The target is a bacterial SRPBCC family protein.

Target sequence: MDNSISLRYQSELSASRQQIWQWITSVEGISKEISPYFRMTAPKNIRSINDLQPEAGKKLFRSYIFLFGFLPIDYSDMTLVKLEPEQGFIENSPMGSMKNWQHIRSIIPSHTTNKLLLVDELTFEPHFAKPLVVWFIKKVFKHRHSVLQKHLNIS

Starting binder sequence: HYEEYFEMFSFLAHSNDPETQKLFSEFARLIILYFDSDDSGDKEKKKFLRRELRKVFRKMEKLYARLKQ

Predicted complex (target, then binder):
């Protein structure tokens, strides 16, 4: 518990709350955010997390994780402990590579502009290779926010 | 089936075997280089590093099979 790493990333976005929510809950949006560093599998017939009618704390599905899209290195039992439409979600997903993984994604008002902030808060503890995993997660989440700004700041 | 790859990484990461430590270190180095090649947009370097990553991954699979015996 005391060995967990906590990270925070945020982006100011000009898209509407509904557009941001649609993106961050969509399989396509999430896939674009993590590409090309990860590919995560999803059930064939879903386009959105909402299509699975998530119940708090219950596994939605097991996702297999491919490093750079081609190396099978991990899995995640995708689990939402909170889902508040257009406001955010809390993911606590058991994973092969992590002792714990929590991801909080929130859409909140900016204090300095009329725009919205998309905030990612991560808490995790790798089983091994901690410096490499922490370095990689930092790179990926910086990249995810670059992708978000590219797609959700276009007028 | 894909869960076996996680077992492989965990086993190899905790091995004191010098060959295993060398492969794991090479894998980590190639991951970092691949990340950097994507940032630079160097398509030929990225293609080369993808092949090297596959080679090391296959070597780890073979080593795991031997050491698990």
């Amino acid at each position: 518990m005391d060995n967990s790493i906590s990270l925070r990333y945020q982006s100011e976005l000009s898209a509407s709350r509904q557009q941001i929510w649609q993106w961050i809950t969509s399989v396509e949006g999430i896939s674009k955010e993590i590409s090309p560093y990860f590919r995560m599998t999803a059930p064939k017939n879903i386009r959105s997390i909402n299509d699975l009618q998530p119940e708090a704390g219950k596994k939605l599905f097991r996702s297999y994780i491919f490093l750079f899209g081609f190396l099978p290195i991990d899995y995640s039992d995708m689990t939402l402990v909170k889902l508040e439409p257009e406001q955010g979600f809390i993911e606590n997903s058991p994973m092969g590579s992590m002792k714990n993984w929590q991801h909080i994604r929130s859409i909140i008002p900016s204090h300095t502009t009329n725009k919205l902030l998309l905030v990612d808060e991560l808490t995790f503890e790798p089983h091994f290779a901690k410096p490499l995993v922490v370095w990689f997660i930092k790179k990926v989440f910086k990249h995810r926010h670059s992708v978000l700004q590219k797609h959700l700041n276009i007028s | 089936h894909y869960e076996e790859y996680f077992e492989m990484f965990s086993f190899l990461a905790h091995s004191n075997d010098p060959e295993t430590q060398k492969l794991f270190s090479e894998f980590a180095r190639l991951i970092i280089l691949y990340f950097d090649s994507d940032d630079s947009g160097d398509k030929e370097k990225k293609k080369f590093l993808r092949r090297e990553l596959r080679k090391v991954f296959r070597k780890m699979e073979k080593l795991y099979a031997r050491l698990k015996q």

Every structure and every effect on binding described here is computed, not measured.

## p.Tyr5Leu

Tyr5, in the binder's first helix, rests against the target's Pro72. Should we prioritize p.Tyr5Leu when choosing binders to make?

No, predicted binding falls far below the baseline, our best design so far. The mutant cannot be placed reliably on the target, so its contacts are unknown. Aromatic rings stack well on proline, and leucine may be a poor stand-in.

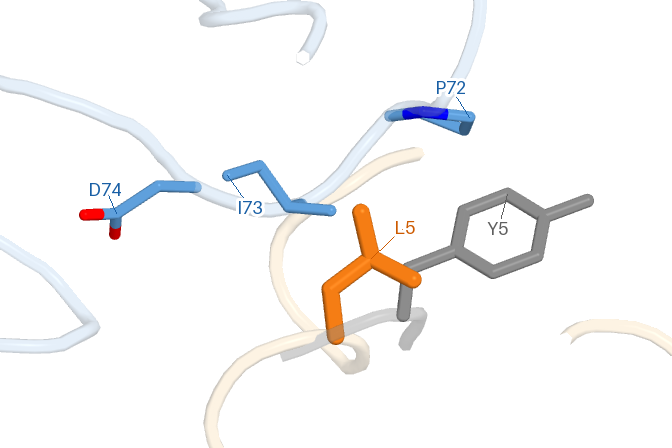
The p.Tyr5Leu site near target Pro72, Ile73 and Asp74, with the old side chain gray, the new one orange and target residues blue. These views use one predicted model apiece and draw its polar contacts as dashes; a bond that most other predictions lack is treated as absent in the text.

## p.Glu3Asp

Nearby, binder Glu3 forms a salt bridge with target Arg62, hydrogen-bonds to Tyr64 and lies against Tyr64 and Tyr75. How does p.Glu3Asp affect binding?

Hardly at all, in the prediction, so Glu3 stays. Aspartate gives up Tyr75 but keeps the salt bridge and hydrogen bond, which suggests that the carboxylate matters more than chain length.

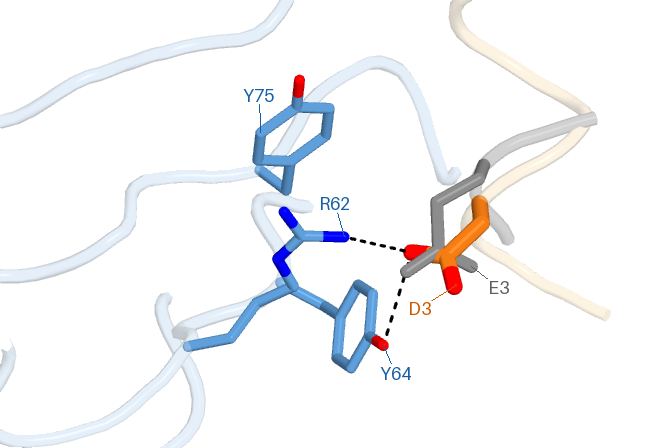
The p.Glu3Asp substitution beside target Arg62, Tyr64 and Tyr75.

## p.Phe57Leu

Phe57, in the binder's third helix, covers target Leu71 and Pro72. True or false: p.Phe57Leu would outperform the baseline.

False, it is predicted to underperform. Leucine only grazes Leu71 and misses Pro72, while binder Ile31 loses target Phe136. The smaller side chain probably leaves this hydrophobic patch underfilled.

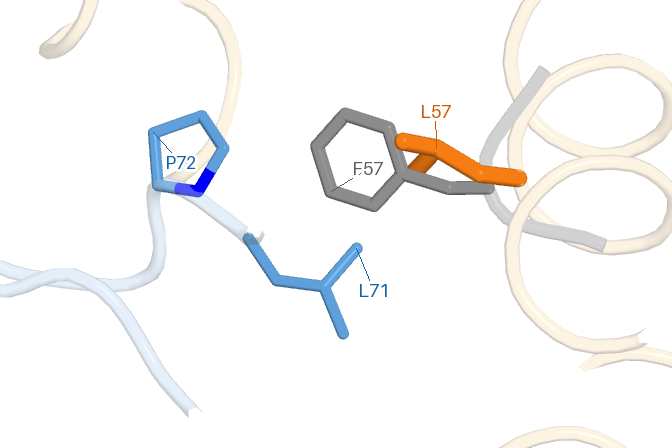
The p.Phe57Leu substitution beside target Leu71 and Pro72.

## p.Leu53Ile

One turn away, binder Leu53 meets target Phe68, Phe70 and Leu71. Say we introduce p.Leu53Ile: gain, loss or no real change?

A large predicted loss. Isoleucine keeps Phe70 and Leu71 but not Phe68. It is as big as leucine but branches closer to the backbone, so shape is the likely problem.

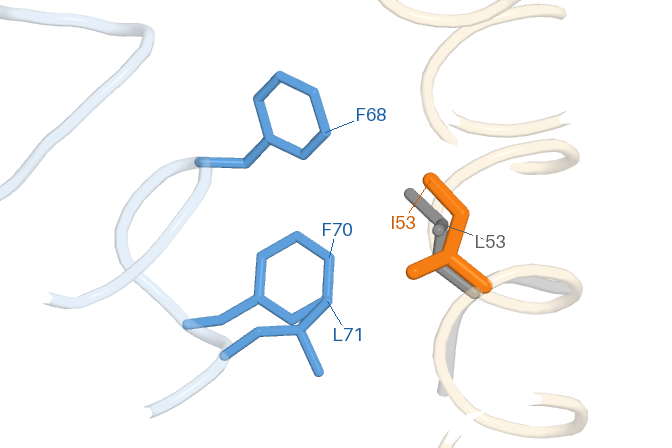
The p.Leu53Ile substitution beside target Phe68, Phe70 and Leu71.

## p.Phe27Val

Phe27, in the binder's second helix, also touches target Leu71. Does p.Phe27Val deserve priority?

No, expected binding drops sharply, and no dependable binding arrangement emerges. Removing the ring may leave a cavity beside Leu71 or disturb the binder's own helical bundle.

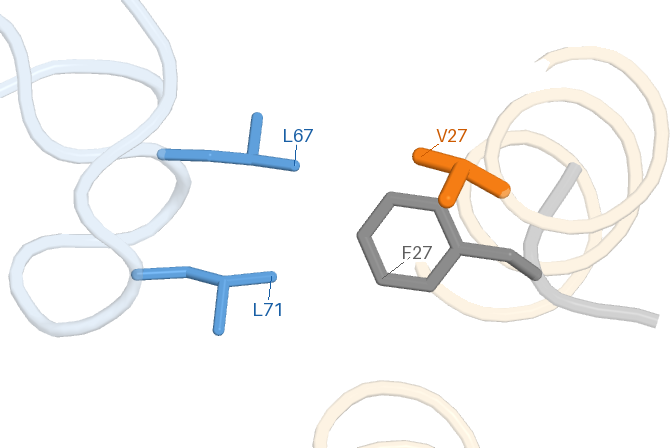
The p.Phe27Val site near target Leu67 and Leu71.

## p.Phe9Ala

In the first helix, binder Phe9 spans target Ile73 and Phe128. What does p.Phe9Ala do to binding?

It weakens predicted binding. Alanine still meets Phe128 but loses Ile73, presumably because a methyl group cannot bridge the two.

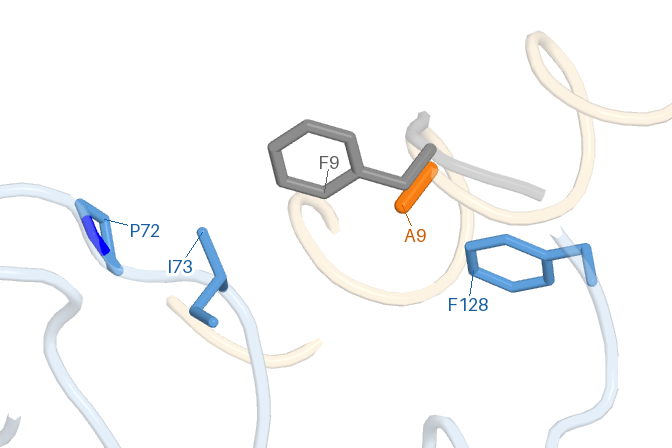
The p.Phe9Ala substitution near target Pro72, Ile73 and Phe128.

## p.Asp39Phe

Asp39, in the binder's second helix, just brushes target Tyr37. True or false: p.Asp39Phe would beat the baseline.

False, the two are predicted to tie, and Asp39 stays. Phenylalanine makes the same glancing contact, so its extra hydrophobic surface apparently goes unused.

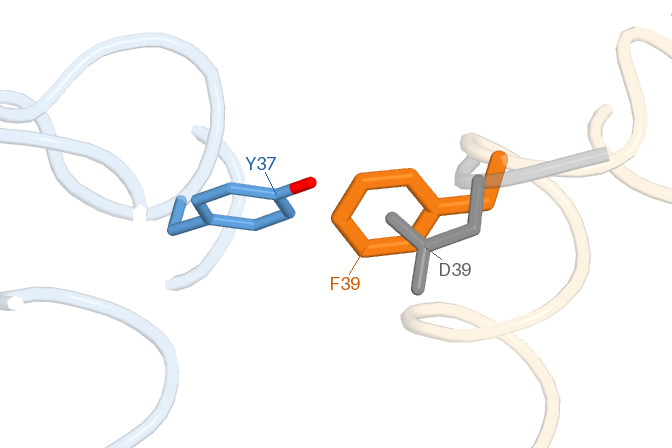
The p.Asp39Phe substitution beside target Tyr37.

## p.Arg50Thr

Arg50, in the binder's third helix, leans on target Phe70. Suppose we make p.Arg50Thr: do we gain, lose or stay level?

Computed binding stays level, and the baseline stands. Threonine also touches Phe70, suggesting that this contact needs neither arginine's charge nor its length.

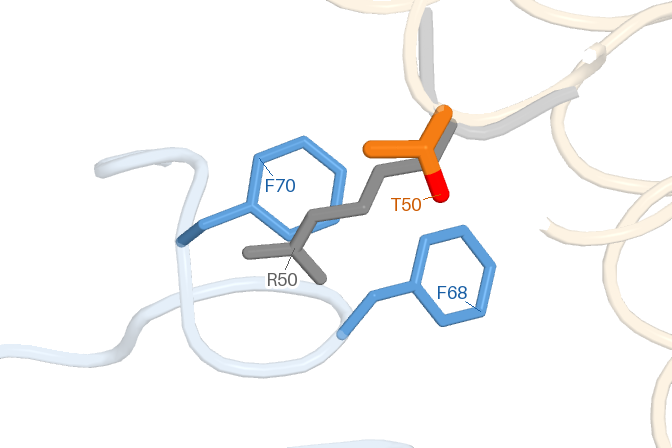
The p.Arg50Thr substitution near target Phe68 and Phe70.

## p.Phe35Val

Phe35, in the binder's second helix, sits among target Tyr37, Phe68, Trp135, Phe136 and Lys139. Should p.Phe35Val be high on our list?

Yes, predicted binding rises, and this mutant becomes the baseline. Valine keeps all those neighbors, and binder Asp39 gains a salt bridge with target Lys139. A compact hydrophobic side chain may let the helix settle better into this aromatic pocket.

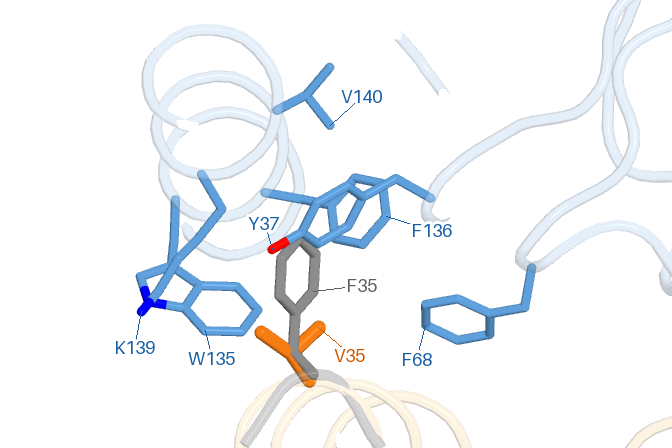
The p.Phe35Val substitution among target Tyr37, Phe68, Trp135, Phe136 and Lys139.

## p.Phe27Tyr

Return to binder Phe27, against target Leu71. How does binding respond to p.Phe27Tyr?

Negatively, according to the prediction. Tyrosine only skims target Leu67, Leu71 and Ile73, and its hydroxyl is probably unwelcome in such nonpolar surroundings. With valine also falling short, the position appears to need both bulk and hydrophobicity.

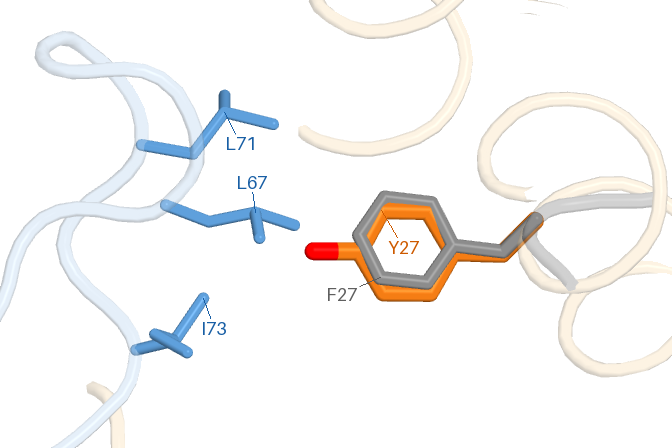
The p.Phe27Tyr substitution near target Leu67, Leu71 and Ile73.

## p.Phe6Pro

In the current baseline, Phe6 of the binder's first helix contacts target Gly96, Ser97 and Phe128. True or false: adding p.Phe6Pro would improve binding.

True, in the prediction, and Pro6 joins Val35 in the baseline. Proline keeps Gly96 and trades the other partners for Asp74 and Tyr75. Elsewhere, binder Tyr5 gains target Ile73, binder Ser10 gains target Phe128, and binder Phe24 gains target Ala129.

Proline usually disrupts helices but is easier to accommodate near their start. Here its small, rigid ring may seat the helix more snugly.

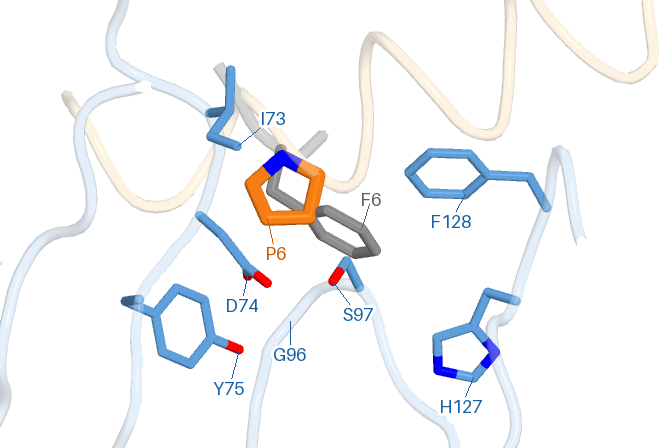
The p.Phe6Pro substitution near target Asp74, Tyr75, Gly96, Ser97 and Phe128.

## p.Tyr2Leu

At the start of that helix, binder Tyr2 lies across target Tyr64, Phe66 and Pro72. Say we engineer in p.Tyr2Leu: better, worse or the same?

About the same predicted binding, so Tyr2 remains. Leucine loses Phe66 but holds Tyr64 and Pro72, which seems to be enough.

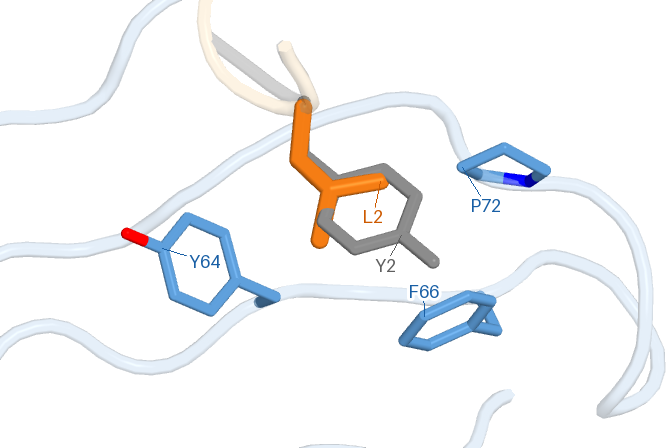
The p.Tyr2Leu substitution beside target Tyr64, Phe66 and Pro72.

## p.Pro6Val

Binder Pro6 now nestles against target Asp74, Tyr75 and Gly96. Is p.Pro6Val one to prioritize?

No, modelled binding falls. Valine has the same partners, but binder Tyr5 loses target Ile73. Since both valine and phenylalanine trail proline, the advantage may come from its backbone geometry rather than small size alone.

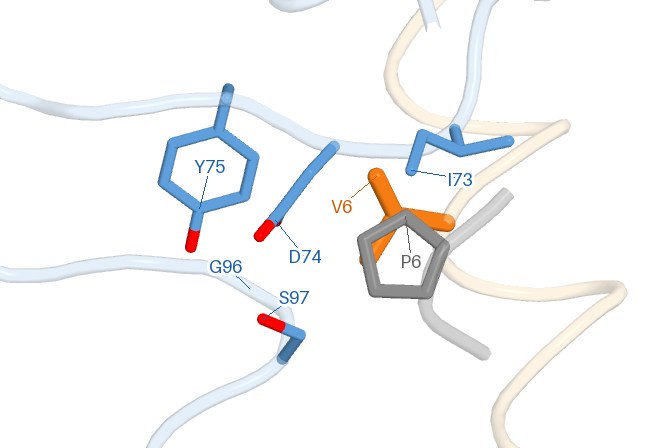
The p.Pro6Val substitution near target Asp74, Tyr75 and Gly96.

## p.Ser10Lys

A turn further on, binder Ser10 touches target Phe128. How is binding affected by p.Ser10Lys?

It is essentially unchanged in the prediction, and Ser10 stays. Lysine keeps Phe128 and also reaches target His127, but a flexible chain resting on a loop may contribute little.

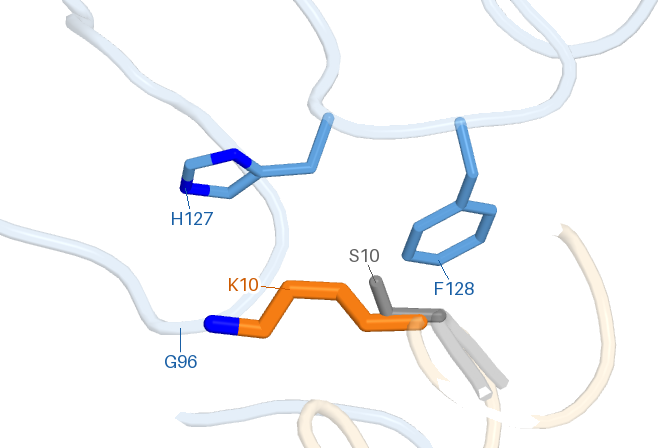
The p.Ser10Lys substitution near target His127 and Phe128.

## p.Asp39Glu

Binder Asp39 now has its salt bridge with target Lys139. True or false: p.Asp39Glu would outdo the baseline.

False, the prediction is a draw, and we keep aspartate. Glutamate preserves the bridge and also lies against Lys139. The flexible lysine can probably accommodate either acid.

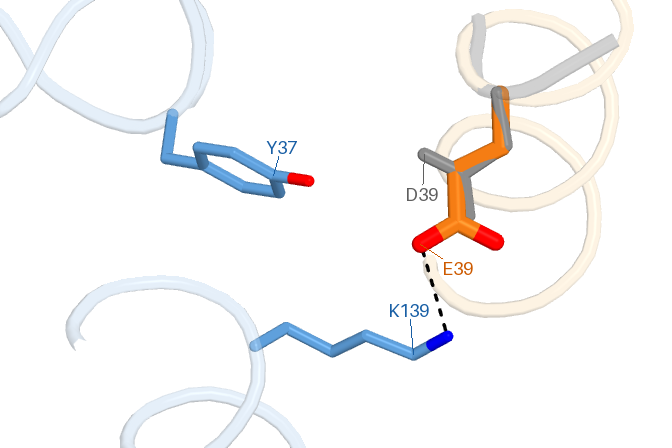
The p.Asp39Glu substitution near target Tyr37 and Lys139.

## p.Asp38His

Next door, binder Asp38 makes only faint contact with target Pro36. Suppose we install p.Asp38His: gain, loss or neither?

Neither is predicted, so the baseline holds. Histidine meets Pro36 more fully, but this contact is probably too peripheral to matter.

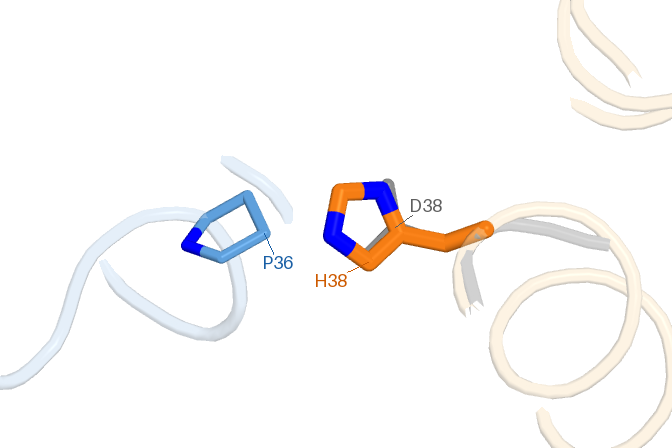
The p.Asp38His substitution beside target Pro36.

## p.Arg50Ala

Consider binder Arg50 again, resting on target Phe70. Should we favor p.Arg50Ala?

There is no particular reason to, as expected binding is about the same, and Arg50 stays. Alanine still touches Phe70, although binder Leu53 no longer does. As with threonine, arginine's long side chain appears dispensable.

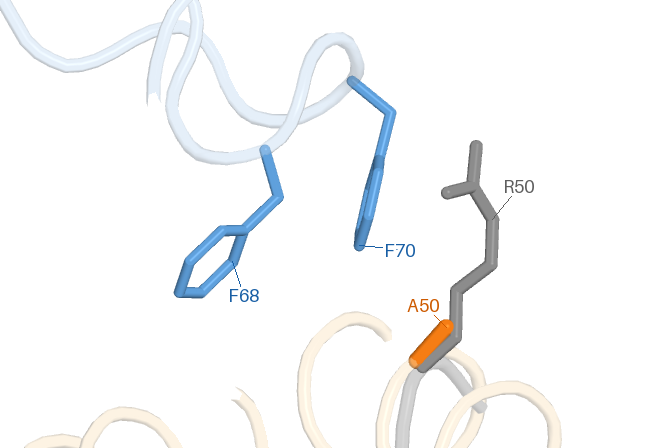
The p.Arg50Ala substitution near target Phe68 and Phe70.

## p.Tyr2Ile

Binder Tyr2 still covers target Tyr64, Phe66 and Pro72. What effect does p.Tyr2Ile have on binding?

No real effect is predicted, and tyrosine is retained. Isoleucine keeps the same partners, while binder Ser10 loses target Phe128. Together with leucine, this suggests that a sizable hydrophobic side chain suffices here.

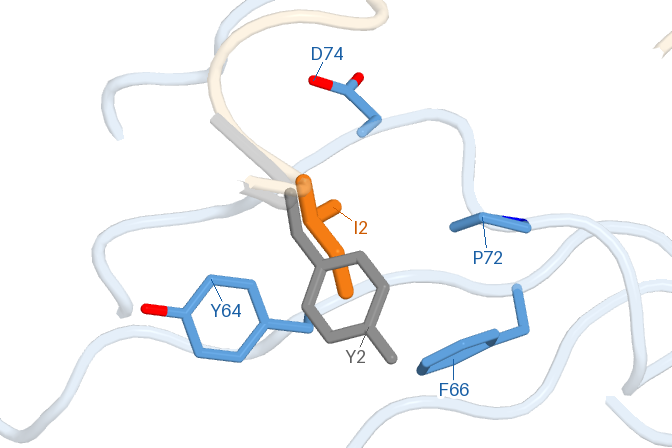
The p.Tyr2Ile substitution near target Tyr64, Phe66 and Pro72.

## What this target wants

The best design carries p.Phe35Val and p.Phe6Pro. Its interface is modelled with confidence, and it is predicted to bind far better than the starting binder.

Final binder sequence: HYEEYPEMFSFLAHSNDPETQKLFSEFARLIILYVDSDDSGDKEKKKFLRRELRKVFRKMEKLYARLKQ

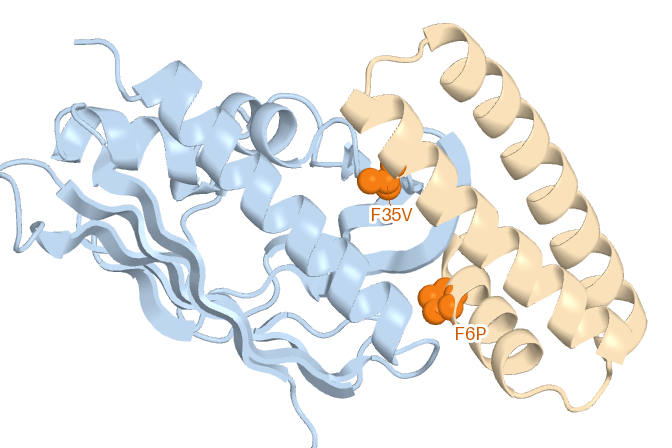
The final complex, with the target pale blue, the binder pale orange and the side chains of p.Phe6Pro and p.Phe35Val as orange spheres.

The predictions favor a close hydrophobic fit along the target's stretch from Leu67 to Ile73. On the binder, that means aromatic Tyr5 and Phe57 against target Pro72, Phe27 against Leu71, Phe9 between Ile73 and Phe128, and Leu53 reaching Phe68. They disfavor shrinking those aromatic residues, adding a hydroxyl at position 27 or using isoleucine at 53.

Bigger is not always better, however. Compact Val35 is preferred in the pocket by target Trp135 and Phe136, and Pro6 beats both phenylalanine and valine beside target Asp74, Tyr75 and Gly96. Binder Ile31 and Ile32 also contact the target's helix, but their roles are untested.

Elsewhere the predictions are more permissive. Either acid serves at binder positions 3 and 39, opposite target Arg62 and Lys139, and position 2 accepts tyrosine, leucine or isoleucine. The substitutions tried at binder positions 10, 38 and 50 make little predicted difference, even when they add a contact.